The surface covered by this binder, on repressor protein CI of Enterobacteria phage phi80, combines open strand edges with aromatic side chains and scattered charges. The binder, a 76-residue minibinder, paired its first and fourth strands with those edges and laid its helix against the neighbouring surface. All structures and binding outcomes here were computed, and none was measured.

Target sequence: SSISERIKFLLAREGLKQRDLAEALSTSPQTVNNWIKRDALSREAAQQISEKFGYSLDWLLNGEGSPKKDLESNIPPESEWGTVDAWDKNTPLPDDEVEVPFLKDIEFACGDGRVHDEDHNGFKLRFSKATLRRVGANSDGSGVLCFPASGDSMEPVIPDGATVAVDTGNKRVIDGELYAINQGDLKRIKQLYRKPGGKILIRSINRDYDDEEADEADVEIIGFVFWYSVLRYRR

Starting binder: MRAYLLITDDGERIPVEVSVSDDGTTRITFPDGDEPEIRFLDVPPPTSVSEMISHLQPALGRYLKARIKEYKERRR

The two are predicted to dock like this:
């Protein structure tokens, strides 16, 4: 990692803003910003950070050894960390992975029945074949769709703005599990329960929403929701 | 479980902390304060770093696309 990245790492780990670090070191926020912007840290500044927060001088300056001196933290040397390559649409697809579509507008996918060229501009997710097999989906990715979740009806389990993955090949209701369903013109994520008399209880996890009941024949299940991701900021 | 990873892209090495909660929620703490979160809703939590990396794969593509553009712009 770079000096900039190591400073940002310690800020995130300590729960500090740049101005908080500046205050702790009796310096200006502009000075801290310059360390990050210029990817540079004087030995004196590194010593102050080391003394105040227990980070290794060698790690701060050179990325060598463990980040913290404190044995309680037990952070291994950076050389022992796992390495993961980021990917984008131009990264070759490994043999043990598959791509699945991300549908920006779920009405768009249902209305046209075709994937447009806009979906090829990086609107895909990559899952390992092993992961798909583990969740019971086809390991070639067939039947898996991803789309944005909107609204708060599934909070706190699935937040507004999450991306969800749906296995459309799995439509058997298991009580308490989450499914993507069509209700008229609306696509929703709901918890489903089977009831006597061929009924389905349709439940939002958010307690502010009322339960609904429908005949099983009237509930169009798109598929089983097995995964979500969300970007969220700390503070 | 907690792990430390280097996310690499085009020669850059971004240090991250990854934590896995008892319910299987995996949180990645990036240096700029972004903290993407993923969960597999019907799979046991990962028990190894290798398994955890496999769980992160979809988020790393999706999250880092915007971040890569931001880093490249800052380095120019």
């Amino acid at each position: 990692s770079s000096i900039s990245e190591r400073i940002k790492f310690l800020l995130a780990r300590e729960g500090l803003k740049q101005r908080d670090l500046a205050e702790a070191l009796s310096t200006s926020p502009q000075t801290v910003n310059n360390w990050i912007k210029r990817d540079a840290l004087s030995r004196e500044a590194a010593q102050q950070i080391s003394e105040k927060f227990g980070y290794s001088l060698d790690w701060l300056l050179n990325g060598e050894g463990s980040p913290k001196k404190d044995l309680e933290s037990n952070i291994p040397p950076e050389s022992e960390w796992g390495t993961v390559d980021a990917w984008d649409k131009n990264t070759p697809l490994p043999d043990d992975e598959v791509e699945v579509p991300f549908l920006k507008d779920i009405e768009f996918a249902c209305g046209d029945g075709r994937v447009h060229d806009e979906d090829h501009n990086g609107f895909k997710l990559r899952f390992s074949k092993a992961t798909l097999r583990r969740v019971g989906a086809n390991s070639d990715g067939s039947g898996v769709l991803c789309f944005p979740a909107s609204g708060d009806s599934m909070e706190p389990v699935i937040p507004d703005g999450a991306t969800v993955a749906v296995d459309t090949g799995n439509k058997r209701v298991i009580d308490g599990e989450l499914y993507a369903i069509n209700q008229g013109d609306l696509k929703r994520i709901k918890q489903l329960y089977r009831k006597p008399g061929g009924k389905i209880l349709i439940r939002s996890i958010n307690r502010d929403y009322d339960d609904e009941e429908a005949d099983e024949a009237d509930v169009e299940i798109i598929g089983f929701v097995f995964w979500y991701s969300v970007l969220r900021y700390r503070r | 479980m907690r792990a430390y990873l280097l996310i690499t892209d085009d020669g850059e090495r971004i240090p991250v902390e990854v934590s896995v909660s008892d319910d299987g929620t995996t949180r990645i703490t990036f240096p700029d304060g972004d903290e993407p979160e993923i969960r597999f809703l019907d799979v046991p939590p990962p028990t190894s770093v290798s398994e955890m990396i496999s769980h992160l794969q979809p988020a790393l593509g999706r999250y880092l696309k915007a971040r890569i553009k931001e880093y490249k712009e800052r380095r120019r």

Each variant was built on, and compared with, the best design so far, called the reference. Substitutions were always in the binder.

The first variant combined D9→H on the first strand, where aspartate touched target A86, with S54→E on the helix, where serine hydrogen-bonded to target S128 and T131. Introducing them was predicted to leave binding about the same. H9 added a hydrogen bond to target D88 and E54 a salt bridge to target R134, but losses elsewhere may have offset both.

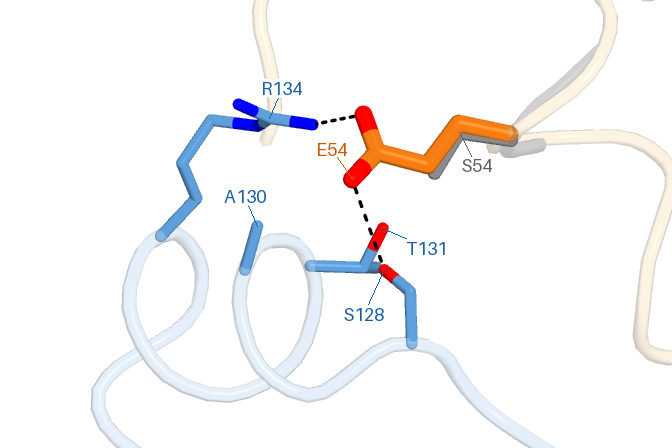
S54→E beside target S128, T131 and R134, with the old side chain gray, the new one orange and target residues blue. The close-ups each come from a single predicted structure, whose polar contacts are dashed; the text goes by what most predictions agree on, which may be fewer bonds.

Next came G61→I, R62→V and K65→T on the helix, where only R62 had a firm contact, with target L125. The computed result was essentially unaltered binding. I61 reached target W87, L125 and R126, and T65 met target H120 and F123, while V62 made only glancing contact, suggesting an even trade.

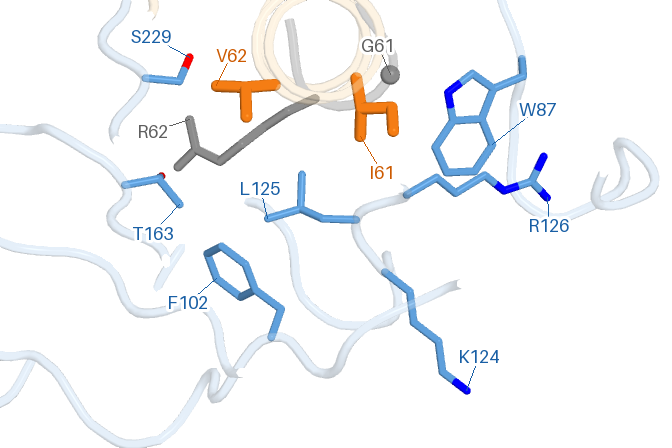
R62→V and G61→I near target W87, L125 and R126.

L6→F and T8→E changed a leucine lying against target E78 and W81 and a threonine hydrogen-bonded to target D85. This variant was predicted to bind much like the reference. F6 kept the leucine's partners, and E8 faced D85's like charge. Both retained their backbone hydrogen bonds, which may explain the tolerance.

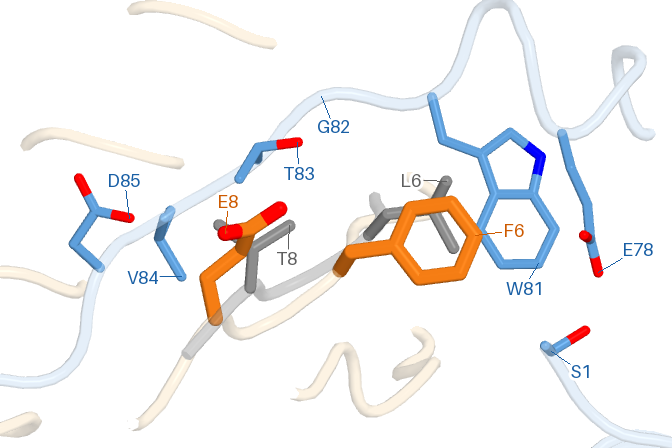
L6→F and T8→E along target W81, T83 and D85.

D34→Y, D42→W and G61→L replaced aspartates touching target Y233 and F224, respectively, and a glycine grazing target W87. Modelled engagement with the target weakened. The binder sat differently, with L61 against target V84 and both new rings scarcely in contact. The original arrangement perhaps could not hold so much added bulk.

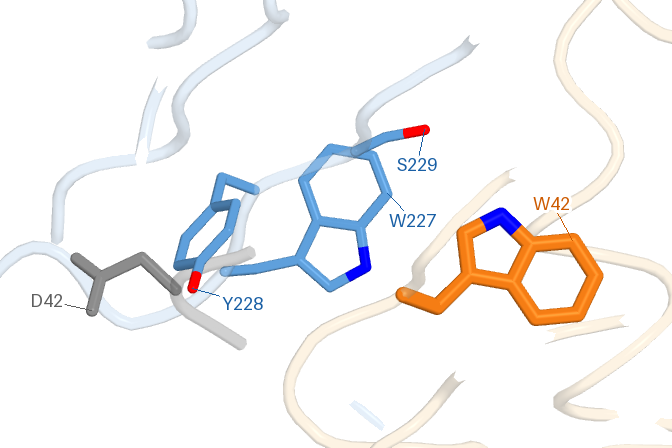
D42→W near target W227, Y228 and S229, with the old binder overlaid on the new pose.

Y4→F removed the hydroxyl from a ring nestled among target F9, I75, P76 and W81, while Q57→M removed a helix amide hydrogen-bonded to target E97. Introducing the pair was predicted to lower binding greatly. No reliable placement emerged, so contacts could not explain the loss or assign it to either substitution.

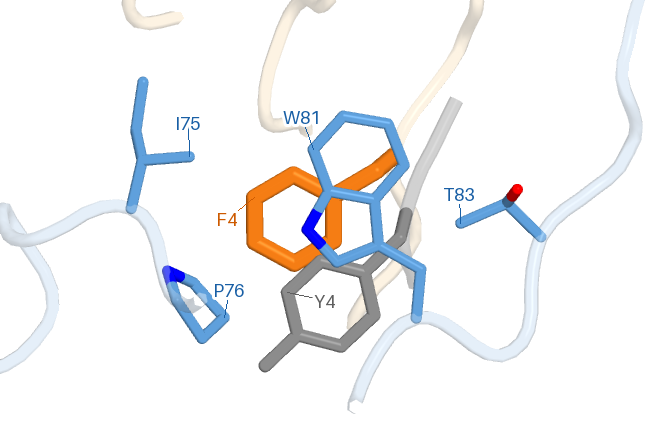
Y4→F near target I75, P76 and W81, with the old binder overlaid on the new pose.

I38→A shortened a fourth-strand residue resting on target W227, and Q57→R put a positive charge where glutamine met target E97. Computed binding was tighter, and this variant became the reference. R57 formed a salt bridge with E97, lay against target W87 and hydrogen-bonded to the backbone of target D85. A38 kept W227 and added target S229. Arginine plausibly suited this acidic, aromatic site, offering both charge and a long stem for packing, although its contribution was not isolated.

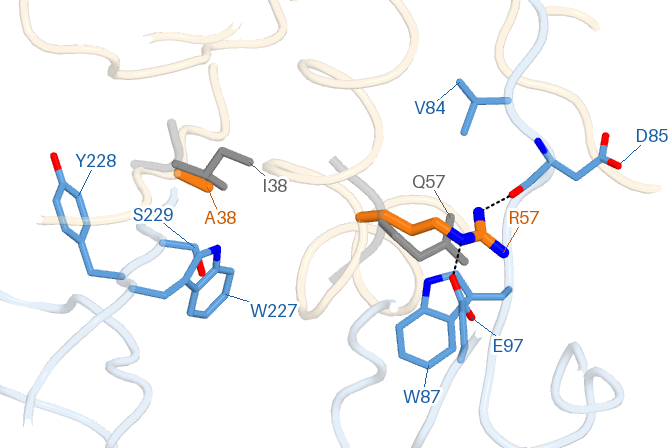
Q57→R and I38→A with target D85, W87, E97, W227 and S229.

R39→W replaced an arginine paired with target Y228 through backbone bonding and packing, and I53→L reshaped a helix residue touching target V84. This variant was predicted to be a far weaker binder than the reference. Its position on the target was too uncertain to read contacts from. The bulky indole may have disturbed strand pairing, but L53 could also have been responsible.

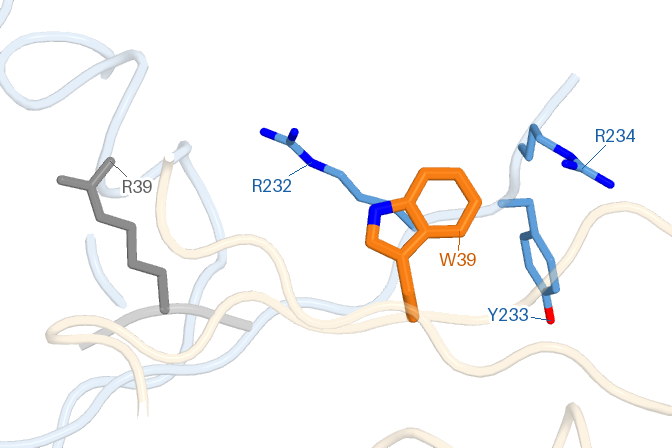
R39→W near target R232, Y233 and R234, with the old binder overlaid on the new pose.

L6→Q put a polar residue where leucine lay on target W81, and G61→F put a ring where glycine skimmed target W87. Predicted engagement faded. F61 found target W87 and F123, among others, but the binder shifted, and the backbone partners of position 6 moved from target G82 and V84 to V84 and A86. A hydrophobic side chain there may help hold the strand in register.

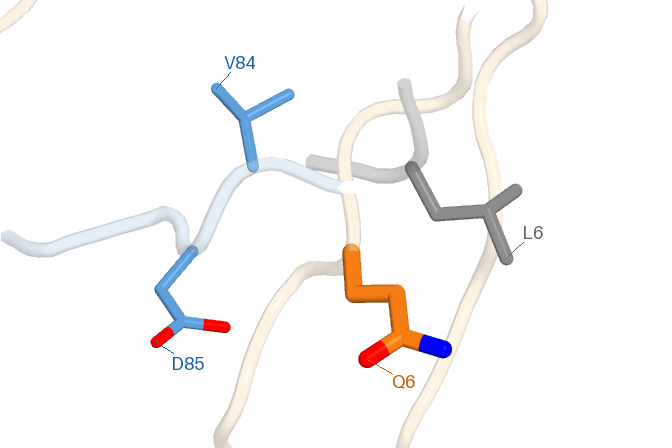
L6→Q near target V84 and D85, with the old binder overlaid on the new pose.

L6→F enlarged that same leucine on target W81, while F40→L trimmed a fourth-strand ring surrounded by target F127, T131, V135, F226 and W227. Introducing both was predicted to raise binding slightly, and they were carried forward. F6 covered target E78 as well as W81, and L40 retained T131, V135 and W227. Both sites stayed hydrophobic, so a modest improvement in fit seemed likely.

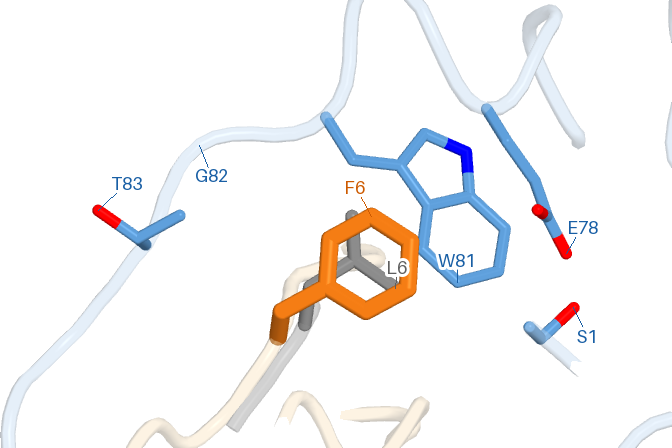
L6→F beside target E78 and W81.

T8→E, at the threonine bonded to target D85, was then paired with P31→A, at a loop proline touching target K8. The computation gave much weaker binding. E8 faced D85's negative charge, A31 still touched K8, and binder L60 lost its backbone bond to target W87. T8→E had been tolerated earlier, so repulsion alone did not explain so large a drop.

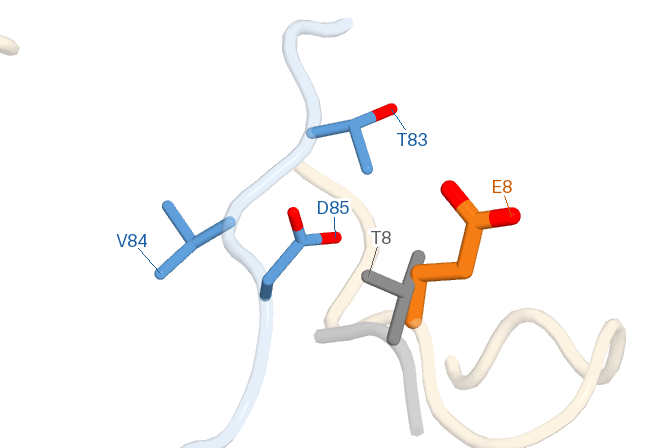
T8→E beside target T83, V84 and D85.

Another variant joined T8→E, again opposite target D85, to Y63→Q, at a helix tyrosine brushing target F102 and T163. In predicted binding it was about level with the reference. E8 kept its backbone bonds despite the like charge, and Q63 had no lasting partner, suggesting that neither original side chain was essential.

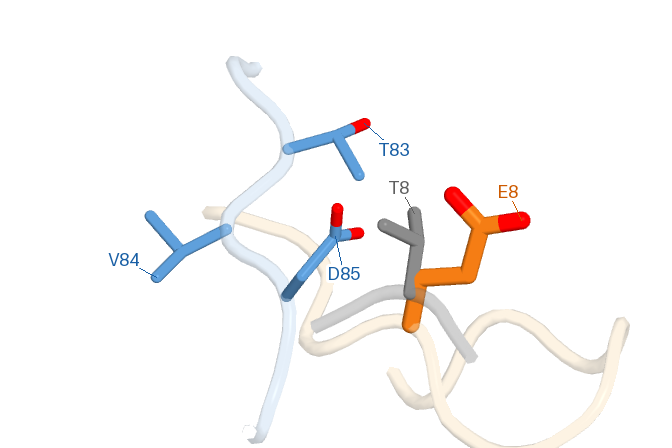
T8→E opposite target T83, V84 and D85.

A38→L enlarged the alanine against target W227 and S229, and R57→Y replaced the arginine bridging to target E97. Modelled engagement fell sharply. L38 lost W227, while Y57 touched target W87, E97 and R126 but lacked the salt bridge and the bond to target D85's backbone. Packing apparently could not replace those polar contacts, though crowding at position 38 may also have mattered.

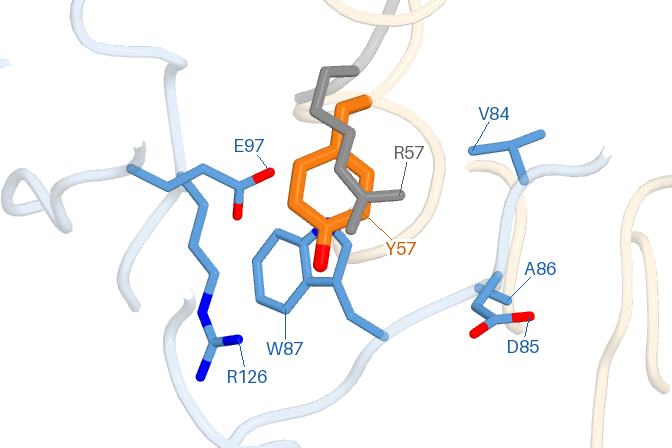
R57→Y among target D85, W87, E97 and R126.

D42→H replaced a loop aspartate touching target F224 near the like-charged target E177, and R74→W replaced a helix arginine grazing target K8. Introducing them was expected to leave binding roughly intact. H42 hydrogen-bonded to E177 and W74 met target Q18. The contacts did not explain why relieving the repulsion brought no gain.

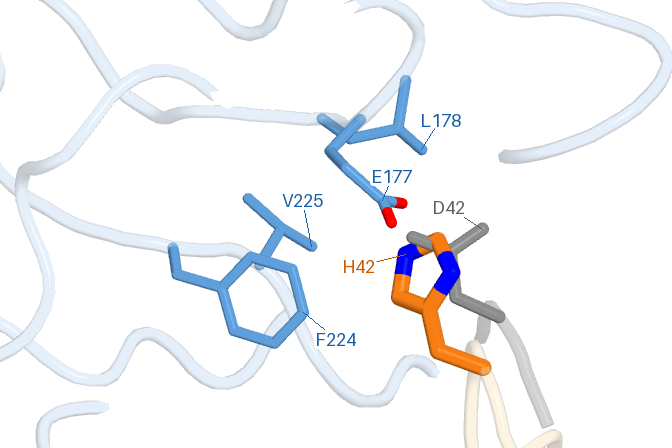
D42→H beside target E177 and F224.

P36→L changed a fourth-strand proline lying on target L231, and S54→E lengthened a serine that now only skimmed target T131. Computed binding was slightly tighter, making this the reference. L36 kept L231, and E54 hydrogen-bonded to target S128 and T131. Leucine generally suits a strand better than proline, and S54→E had brought no gain in its earlier pairing, but neither substitution was tested alone.

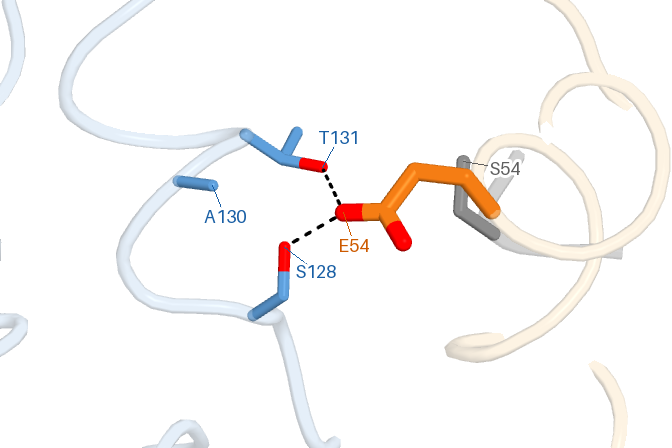
S54→E beside target S128 and T131.

D9→H, P31→A and Y63→Q altered an aspartate just reaching target A86, the proline on target K8 and a tyrosine now against target F123. This variant was predicted to be a slightly stronger binder, and all three substitutions were kept. H9 hydrogen-bonded to target D88 and the backbone of A86, whereas A31 and Q63 made only faint contacts. Replacing an acid with a hydrogen-bond donor beside D88 may have helped, though it had brought no net gain in the first variant.

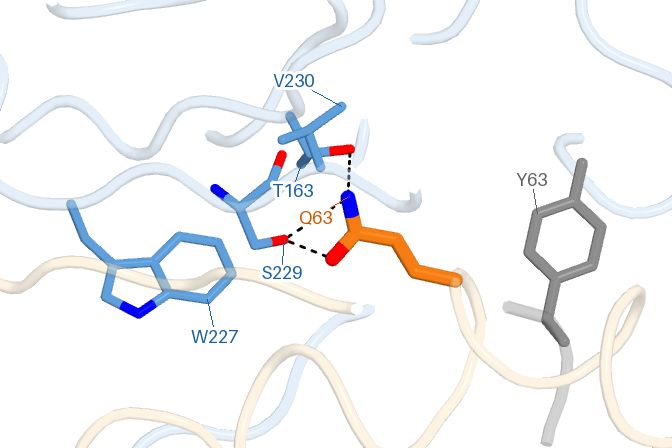
Y63→Q near target T163, S229 and V230, with the old binder overlaid on the new pose.

T8→E returned opposite target D85, alongside H55→R, at a helix residue with a backbone hydrogen bond to target W227, and K69→A, at one with no stable partner. Predicted engagement remained steady. E8 and R55 sat near like charges, target D85 and R134 respectively, but their preserved backbone bonds probably mattered more.

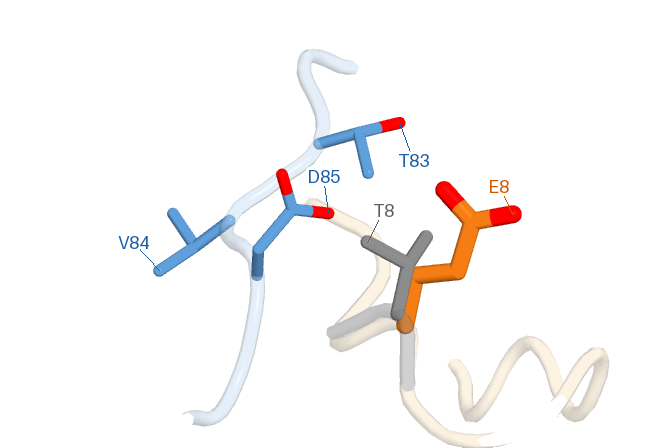
T8→E alongside target T83, V84 and D85.

Y4→F, E54→R and P58→A changed a tyrosine now hydrogen-bonded to target R13, the glutamate bonded to target S128 and T131, and a helix proline against target R126, F127 and W227. Introducing them was predicted to leave binding about unchanged, so the reference stood. F4 kept target I75, P76 and W81, R54 lost the glutamate's bonds, and A58 gained a backbone bond to R126, perhaps compensating. The Y4 hydroxyl thus appeared dispensable here, pointing to Q57→M, or that particular pairing, as the source of the earlier loss.

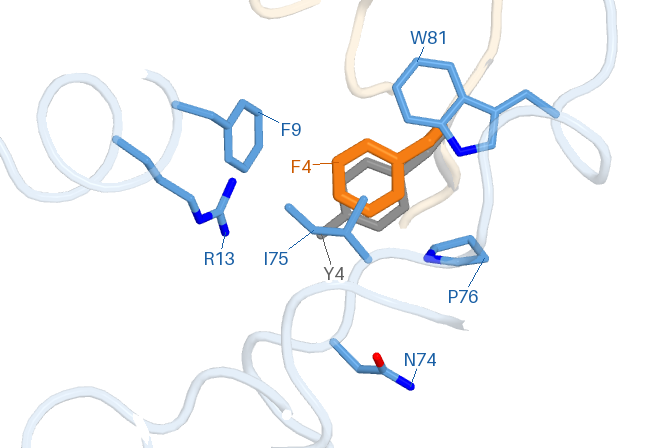
Y4→F among target F9, R13, I75, P76 and W81.

The best design overall carried L6→F, D9→H, P31→A, P36→L, I38→A, F40→L, S54→E, Q57→R and Y63→Q. It was predicted to bind far better than the start, with a confidently modelled interface.

Final binder: MRAYLFITHDGERIPVEVSVSDDGTTRITFADGDELEARLLDVPPPTSVSEMIEHLRPALGRQLKARIKEYKERRR

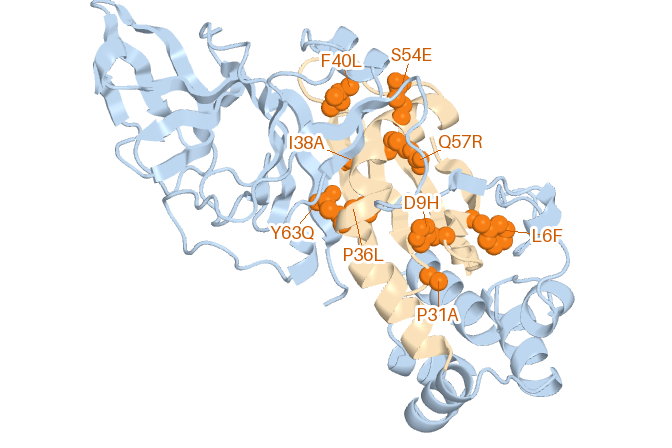
The final complex, with the target pale blue, the binder pale orange and side chains that differ from the start as orange spheres.

The predictions favored a binder that paired with both target strand edges, through binder positions 6 and 8 along target G82 to A86, and positions 35 to 41 along target F226 to R232. Around that framework, they favored an aromatic ring at binder position 4 and a hydrophobic residue at 6 against target W81, leucines at 36 and 40, and alanine at 38 beside target W227. The clearest gain combined that alanine with arginine at 57, facing target E97 and W87. Histidine at 9 and glutamate at 54 supplied hydrogen bonds in variants with smaller gains.

The changes to avoid, each seen only in combination, were a polar residue at binder position 6, methionine or tyrosine at 57, leucine at 38, and large rings at 34, 39 or 42. Glutamate at 8 and added bulk at 61 never appeared in an improved variant. Extra contacts did not raise predicted binding when the strands left their original register.